Side-chain swaps in an antibody Fv against a nodulation protein

The starting design is a 230-residue antibody Fv that sits across helices and a connecting loop of its target, a nodulation protein from Hyphomicrobiales.

Target sequence: MDRGILAAIRLLPNHKKSIQELILRNGDFRTLCTDLVEAEAALERWENSKSPNKEAHCAEYRLIIIGLEAEIRQTFHDK

Starting design: VH: QITLKESGPTLVKPTQTLTLTCTFSGFSISNTDYYASWIRQPPGKALEWLASILFGNSEINNPSLKSRLTVTKDTSKNQVVLTMTNMDPVDTATYYCARGSLDWEAANTFDVWGQGTLVTVSS VL: DIQMTQSPSSLSTSVGDRVTITCRASQGWSNDLAWYQQKPGKAPKLLIYAASNLESGVASRFSGSGSGTDFTFTISSLQPEDVATYFCQQWLSFSSTFGQGTKLEIK

Predicted structure:
């Protein structure tokens, strides 16, 4: 199971079939899902970091994640 | 050796759309530990960050430019493309592409720059 | 929403002198500040990242310090090739903001 599929299903569990179908046919949607995985991984790495800049970078990645999640949800809603 | 090269028109008329391409050599833009950005410098003025593109296609734009900007990646050509709509003479500037690091041990800085391309917007 | 105020806007000094340039951010972020050198007709060159870390290949006479809102860039002994404009840069809230620059001259 693709990490992008799993992340999208975690976000929208009631759309599991639709997510699996769409990821196969829509490269832009697939990119949204894989970008969410990348942003979440980056956030986790910063959360575990000892850097004095940790909180600033975590905040930035949380905003990126919020935006990606909104785009993914919007795909299954009429704007 | 990593190099970035901007290409595109050097003269644009007001209201036209500008398309600039940044070609990377010696580095793959599919590497998600880095991001690409467009920055401009009007003659004799400060640098102004325009937009960045992270990961596959996650775009962050300077809010003052009111969504005039679109940045995309073409990983097969190792290129990043800026599109800027409704050009105006005040948009006359040298346009640079640059690479920044998302590495958790480094600050968000631009460690490699293209040479820049001057774009003049006039009638 | 970050504003970067750089001081001075221009500076003229002698070879061998110590040069100090400051950058003040309107909001405090620890260590998210870079310094660039830009020579006429050239792209900026990264000198210092994370407030105090020297970029690889950059001469040791360049240094940076500070945190929060107040940052300092220093050239310990000015050389003729250091004639340039120097910019600070901060990344905050999905935006990168540059200082207006300090033009450094020798004389």
């Amino acid at each position: 199971m693709d990490r992008g599929i799993l992340a999208a299903i975690r976000l929208l569990p009631n759309h599991k079939k639709s997510i699996q179908e769409l990821i196969l046919r829509n490269g832009d949607f697939r990119t949204l899902c894989t970008d969410l995985v990348e942003a979440e991984a980056a956030l986790e790495r910063w959360e575990n970091s000892k850097s004095p800049n940790k909180e600033a970078h975590c905040a930035e990645y949380r905003l990126i994640i919020i935006g990606l999640e909104a785009e993914i949800r919007q795909t299954f809603h009429d704007k | 050796q990593i190099t970035l090269k901007e290409s595109g028109p050097t003269l644009v008329k007001p209201t036209q759309t500008l398309t600039l391409t940044c070609t990377f050599s010696g580095f793959s833009i599919s590497n998600t530990d880095y991001y690409a950005s467009w920055i401009r410098q009007p003659p004799g003025k400060a640098l102004e960050w325009l937009a960045s593109i992270l990961f596959g296609n996650s775009e962050i734009n300077n809010p003052s430019l009111k969504s005039r900007l679109t940045v995309t990646k073409d990983t097969s050509k190792n290129q990043v493309v800026l599109t800027m709509t409704n050009m105006d003479p005040v948009d006359t500037a040298t346009y640079y592409c640059a690479r920044g690091s998302l590495d958790w041990e480094a600050a968000n800085t631009f460690d490699v720059w293209g040479q820049g391309t001057l774009v003049t917007v006039s009638s | 929403d970050i504003q970067m105020t750089q001081s001075p806007s221009s500076l003229s000094t002698s070879v061998g002198d110590r040069v100090t340039i400051t950058c003040r951010a309107s909001q405090g972020w620890s260590n998210d500040l870079a310094w660039y050198q830009q020579k006429p007709g050239k792209a900026p060159k990264l000198l210092i990242y994370a407030a105090s870390n020297l970029e690889s290949g950059v001469a040791s006479r360049f240094s940076g310090s500070g945190s929060g809102t107040d940052f300092t860039f220093t050239i310990s002994s000015l050389q003729p090739e250091d004639v340039a404009t120097y910019f600070c840069q901060q990344w905050l809230s999905f935006s990168s903001t540059f200082g207006q620059g300090t033009k450094l001259e020798i004389k």

All structures here are predicted by computer, and all outcomes are calculated from their interfaces, not measured. Numbering runs sequentially along each chain and follows no antibody scheme.

Heavy-chain CDR-H2 gathers around target Asp35, hydrogen bonding through Gly56, Asn57 and Ser58, with Phe55 packed alongside. Heavy-chain Thr32 meets target Glu38, and heavy-chain Trp104 rests on target Arg45 and Trp46. Light-chain CDR-L1 engages target Asn53, Ala56 and His57, while CDR-L3 covers target Glu60, Leu63 and Ile64. Each variant is compared with the working design, the best one so far.

Q: What happens on swapping heavy-chain asparagine 108 to serine, in CDR-H3?

A: Predicted affinity is far lower. Asn108 only grazes target His57 and Glu60, yet with serine the antibody cannot be placed reliably on the target. The shorter side chain may leave a gap, though such faint contacts do not explain the size of the loss. Asparagine stays.

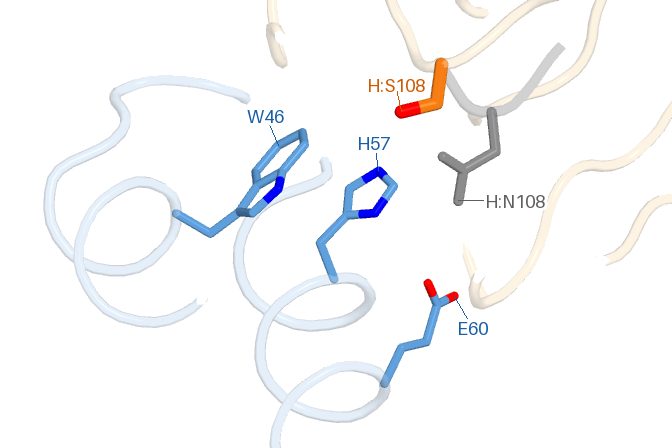
Heavy-chain asparagine 108 (old side chain, gray) to serine (new, orange), with target Trp46, His57 and Glu60 in blue. Dashes in these pictures mark polar contacts in a single prediction; the text follows the consensus of the predictions, so the two can differ.

Q: How does heavy-chain phenylalanine 55 to tryptophan fare, in CDR-H2?

A: It gives much lower predicted affinity and is dropped. Phe55 lies against target Asp35, Glu38 and Ala39, along one face of a helix, whereas the variant has no dependable modelled fit. Tryptophan's double ring is perhaps too large for the space.

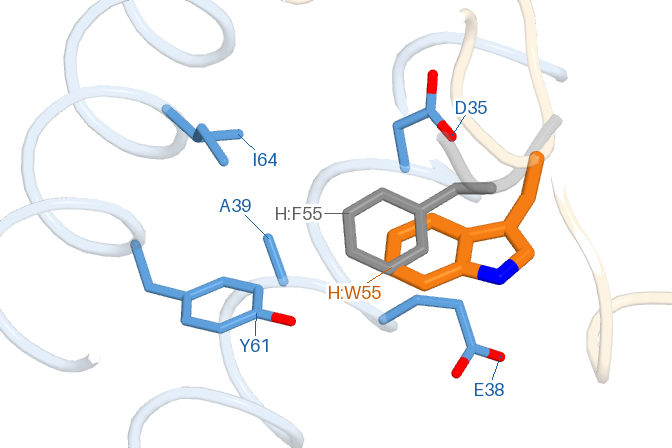
Heavy-chain phenylalanine 55 to tryptophan, with target Asp35, Glu38, Ala39, Tyr61 and Ile64.

Q: What about light-chain aspartate 32 to tyrosine, in CDR-L1?

A: Predicted affinity falls steeply. Asp32 hydrogen bonds to target Asn53 and His57 and nestles against the former. With tyrosine, the arrangement of the complex becomes uncertain. A bulky phenol probably cannot bridge these polar partners as a compact carboxylate does. Aspartate remains.

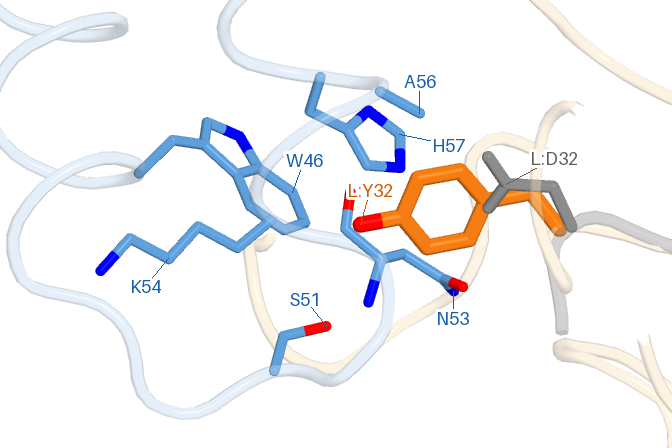
Light-chain aspartate 32 to tyrosine, overlaid on the earlier design's pose, with target residues including Trp46, Asn53 and His57.

Q: What follows from light-chain phenylalanine 94 to histidine, in CDR-L3?

A: The variant is far lower in predicted affinity. Phe94 presses on target Glu60, Leu63 and Ile64, while histidine yields no trustworthy placement. A smaller, more polar ring is likely a poor partner for leucine and isoleucine. The starting design is still the working design.

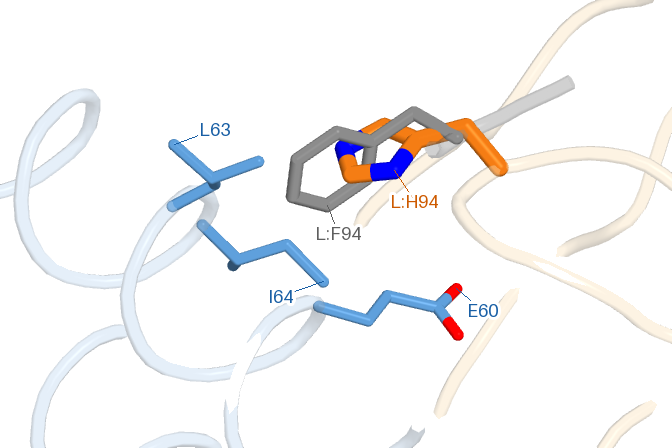
Light-chain phenylalanine 94 to histidine, with target Glu60, Leu63 and Ile64.

Q: What does heavy-chain serine 58 to threonine do, in CDR-H2?

A: Predicted affinity is higher, and Thr58 enters the working design. Both residues hydrogen bond to target Asp35 through backbone and side chain, so the contacts alone do not explain the gain. Threonine keeps the hydroxyl and adds a methyl group, which may offer a little more nonpolar surface to its surroundings.

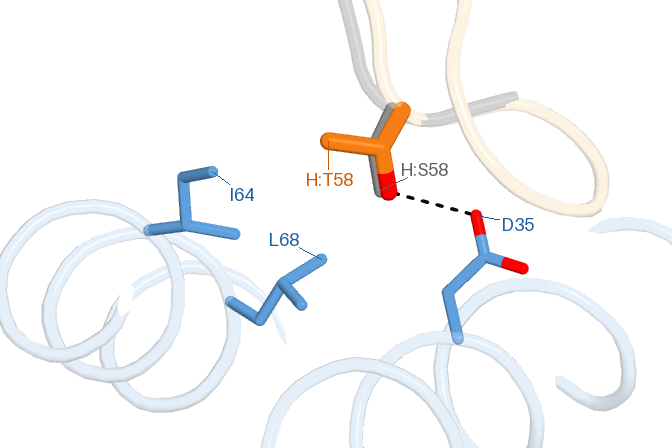
Heavy-chain serine 58 to threonine, with target Asp35, Ile64 and Leu68.

Q: How does heavy-chain tryptophan 104 to proline compare, in CDR-H3?

A: This swap raises predicted affinity and is carried forward. In the working design, Trp104 leans on target Trp46 alone, while proline fits against target Arg45, Trp46 and Ser49. Its small ring may sit more snugly where the helix gives way to a loop, and it also restricts the antibody's backbone.

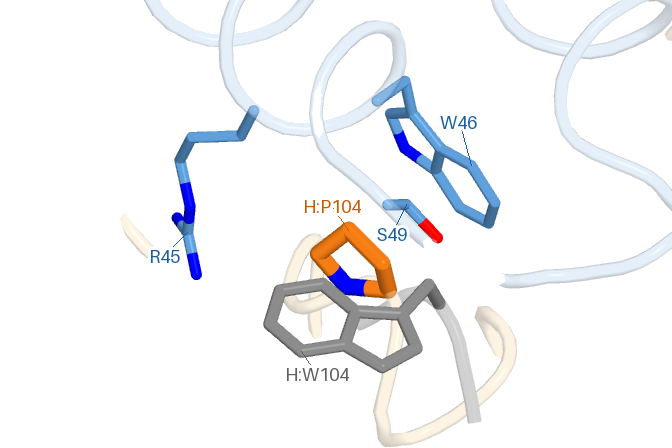
Heavy-chain tryptophan 104 to proline, with target Arg45, Trp46 and Ser49.

Q: What comes of heavy-chain threonine 58 to lysine?

A: Predicted affinity is about the same, so Thr58 stays. Lysine keeps the backbone hydrogen bond to target Asp35 but exchanges the side-chain bond for packing on target Ile64, a trade its long carbon chain may make roughly even. Elsewhere, light-chain Asp32 replaces light-chain Trp91 in packing against target His57.

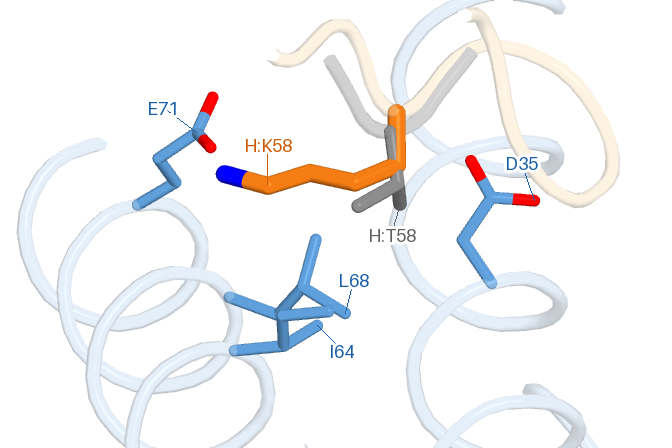
Heavy-chain threonine 58 to lysine, with target Asp35, Ile64, Leu68 and Glu71.

Q: What is the effect of heavy-chain phenylalanine 55 to leucine?

A: Predicted affinity drops sharply, and phenylalanine is retained. Its ring covers target Asp35, Glu38 and Ala39, but the leucine variant finds no convincing position. Since tryptophan also fares badly, hydrophobicity alone seems insufficient, and the site appears to need a flat ring of about phenylalanine's size.

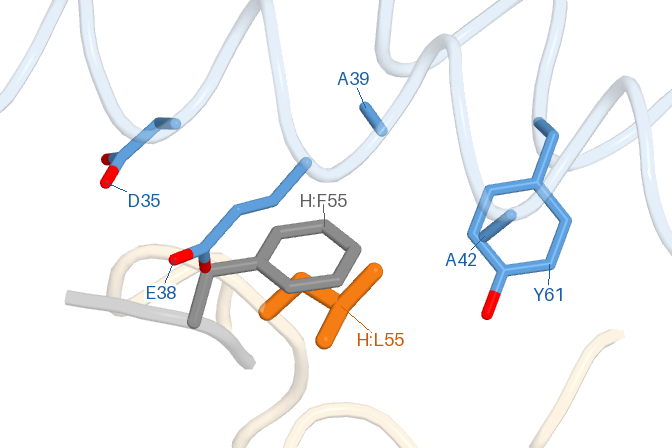
Heavy-chain phenylalanine 55 to leucine, with target Asp35, Glu38, Ala39, Ala42 and Tyr61.

Q: What happens with light-chain tryptophan 91 to threonine, in CDR-L3?

A: Higher predicted affinity results, and Thr91 joins the working design. Before the swap, Trp91 lies against target His57, which threonine scarcely reaches. New contacts appear elsewhere: heavy-chain Ala107 packs against target Trp46, and target Asn53 gains packing from light-chain Leu92 and a backbone hydrogen bond from light-chain Ser30. Heavy-chain Thr32 loses its hydrogen bond to target Glu38. Removing the large ring plausibly lets neighbouring loops settle closer.

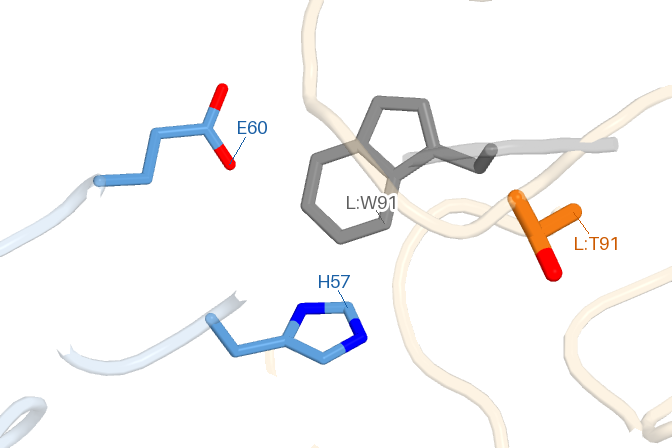
Light-chain tryptophan 91 to threonine, with target His57 and Glu60.

Q: How does light-chain leucine 92 to aspartate fare, in CDR-L3?

A: Predicted affinity hardly moves. Leu92 rests on target Asn53 and Ala56 and bonds through its backbone to target His57, while aspartate only skims target Asn53, His57 and Glu60. At target Asn53, light-chain Trp29 loses its packing and light-chain Ser30 trades its backbone bond for packing. The contacts do not reveal why this costs so little. Leucine stays.

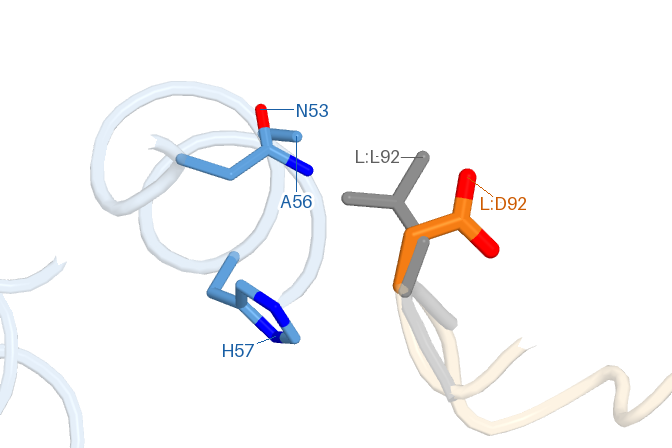
Light-chain leucine 92 to aspartate, with target Asn53, Ala56 and His57.

Q: What about heavy-chain glycine 56 to asparagine, in CDR-H2?

A: Predicted affinity is much lower, so glycine is kept. Gly56 makes a backbone hydrogen bond to target Asp35, and the variant gives no reliable complex. Having no side chain, glycine may allow a tight turn or close approach that asparagine disturbs.

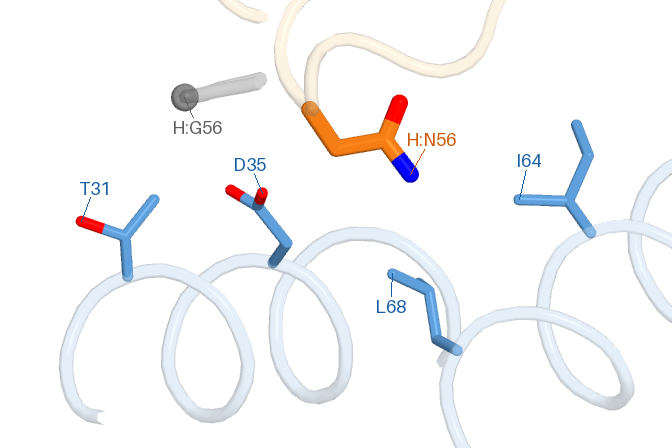
Heavy-chain glycine 56 to asparagine, with target Thr31, Asp35, Ile64 and Leu68.

Q: What does light-chain serine 95 to glycine do, in CDR-L3?

A: It leaves predicted affinity essentially unchanged. Either residue merely brushes target Glu60, suggesting that the hydroxyl adds little to the interface. The working design keeps serine.

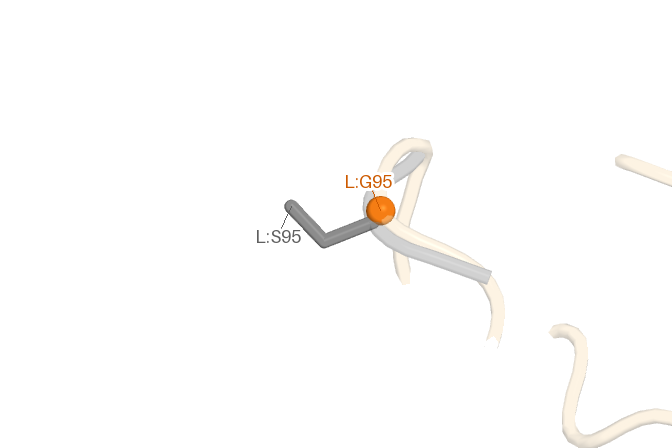
Light-chain serine 95 to glycine, with no target residue near enough to draw.

Q: How does light-chain serine 30 to aspartate compare, in CDR-L1?

A: The two are similar in predicted affinity. Aspartate preserves the packing against target Pro52 but loses the backbone hydrogen bond to target Asn53, so that bond looks dispensable. Serine remains.

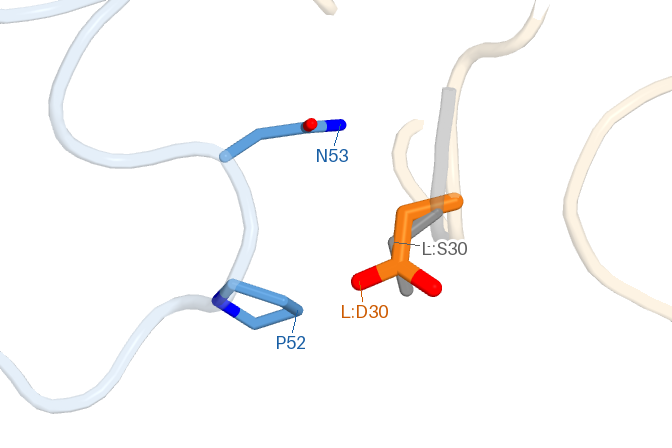
Light-chain serine 30 to aspartate, with target Pro52 and Asn53.

Q: What follows from heavy-chain proline 104 to arginine?

A: Predicted affinity holds about level, and proline stays. Arginine still lies against target Arg45 and Trp46, giving up target Ser49 but adding a hydrogen bond to the Arg45 backbone. Light-chain Trp29 and Ser30 lose their contacts with the target's Pro52 and Asn53 stretch. The new bond may offset these losses, and proline's rigidity appears not to be essential.

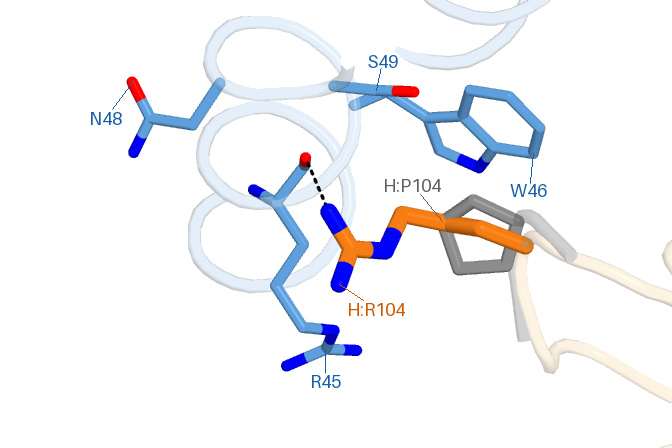
Heavy-chain proline 104 to arginine, with target Arg45, Trp46, Asn48 and Ser49.

Q: What is the effect of heavy-chain threonine 32 to phenylalanine, in CDR-H1?

A: There is little change in predicted affinity. Both side chains sit against target Glu38, and the ring finds no additional partner. The position seems to have room for bulk without rewarding it, and threonine is retained.

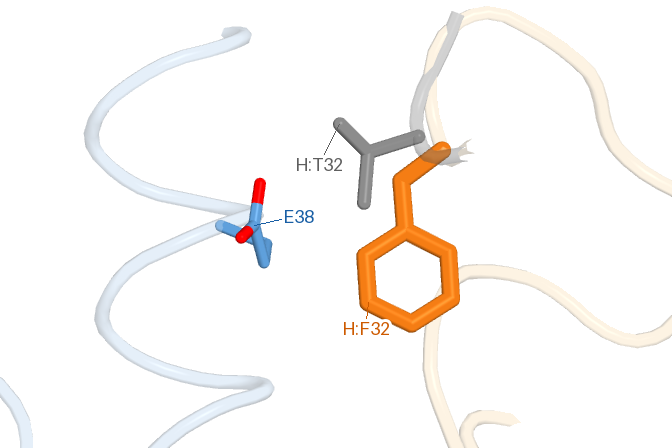
Heavy-chain threonine 32 to phenylalanine, with target Glu38.

Q: What comes of heavy-chain asparagine 108 to methionine?

A: Predicted affinity is comparable, so asparagine stays. Methionine turns a glancing touch on target His57 into real packing. Heavy-chain Thr32 regains its hydrogen bond to target Glu38, while light-chain Trp29 slips off target Asn53. Set beside the serine variant, made on an earlier design, this suggests that size matters more than polarity here.

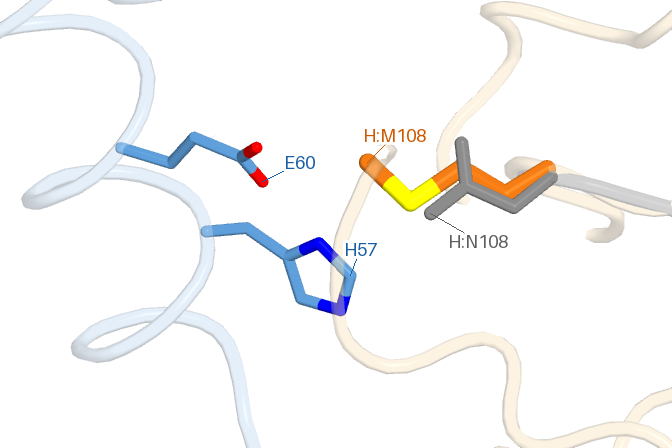
Heavy-chain asparagine 108 to methionine, with target His57 and Glu60.

Q: What happens with light-chain serine 93 to threonine, in CDR-L3?

A: The swap makes no clear difference to predicted affinity. Ser93 hardly reaches target Glu60 in the working design, whereas threonine packs against it. A little extra contact with a charged residue is probably worth little. Serine is kept.

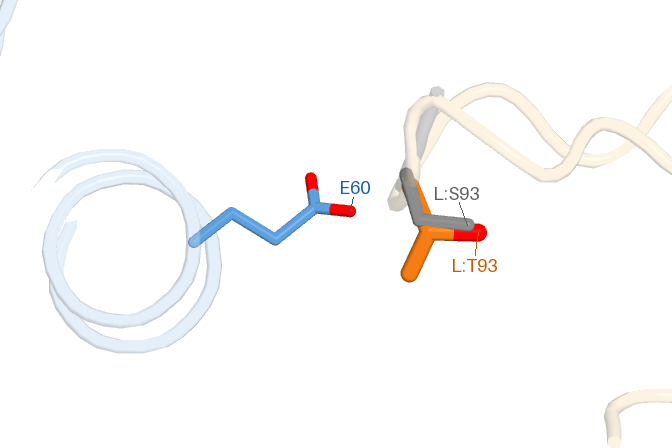
Light-chain serine 93 to threonine, with target Glu60.

Q: How does light-chain leucine 92 to asparagine fare?

A: Predicted affinity is roughly unchanged, and leucine remains. Its packing on target Asn53 and Ala56 and backbone bond to target His57 give way to faint contact with target Ala56, His57 and Glu60. Light-chain Trp29 and Ser30 also release target Asn53. As with aspartate, the result suggests that leucine's contacts are not essential.

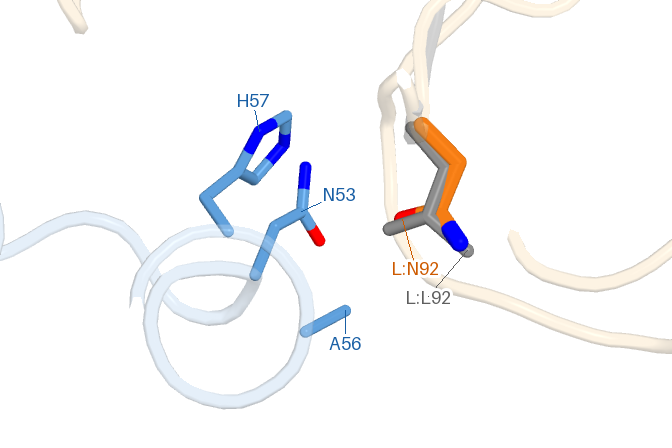
Light-chain leucine 92 to asparagine, with target Asn53, Ala56 and His57.

The best design overall combines heavy-chain serine 58 to threonine, heavy-chain tryptophan 104 to proline and light-chain tryptophan 91 to threonine. Its predicted affinity is far higher than the starting design's, and its interface is modelled with confidence.

Final design: VH: QITLKESGPTLVKPTQTLTLTCTFSGFSISNTDYYASWIRQPPGKALEWLASILFGNTEINNPSLKSRLTVTKDTSKNQVVLTMTNMDPVDTATYYCARGSLDPEAANTFDVWGQGTLVTVSS VL: DIQMTQSPSSLSTSVGDRVTITCRASQGWSNDLAWYQQKPGKAPKLLIYAASNLESGVASRFSGSGSGTDFTFTISSLQPEDVATYFCQQTLSFSSTFGQGTKLEIK

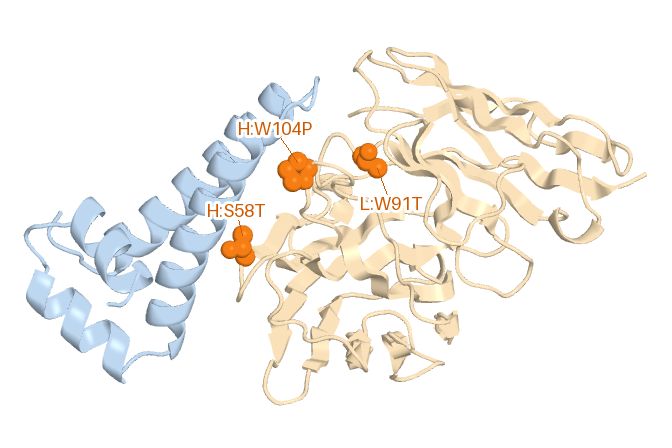
The whole final complex, with the target pale blue, the antibody pale orange and side chains that differ from the start as orange spheres.

The predictions favor a binder that surrounds target Asp35 with backbone hydrogen bonds from heavy-chain Gly56, Asn57 and Thr58, with heavy-chain Phe55 lying along the same helix. At heavy-chain position 58, threonine is preferred to serine, and lysine does about as well as threonine. They also favor a compact carboxylate at light-chain position 32, bridging target Asn53 and His57, and a nonpolar ring at light-chain position 94, which in the final model covers target Glu60, Tyr61 and Ile64.

Around target Arg45 and Trp46, the predictions prefer proline or arginine to tryptophan at heavy-chain position 104. Heavy-chain Asp33 and Asp103 form salt bridges with target Arg45 in the final model, though no variant tests them. Near target His57, the preference is for the smaller threonine at light-chain position 91 and for asparagine or methionine at heavy-chain position 108. Heavy-chain position 32 and light-chain positions 30, 92, 93 and 95 tolerate the swaps tried without benefiting.

To preserve predicted affinity, avoid resizing heavy-chain Phe55, giving heavy-chain Gly56 a side chain, shortening heavy-chain Asn108, replacing light-chain Asp32 with a bulky ring or making light-chain Phe94 more polar.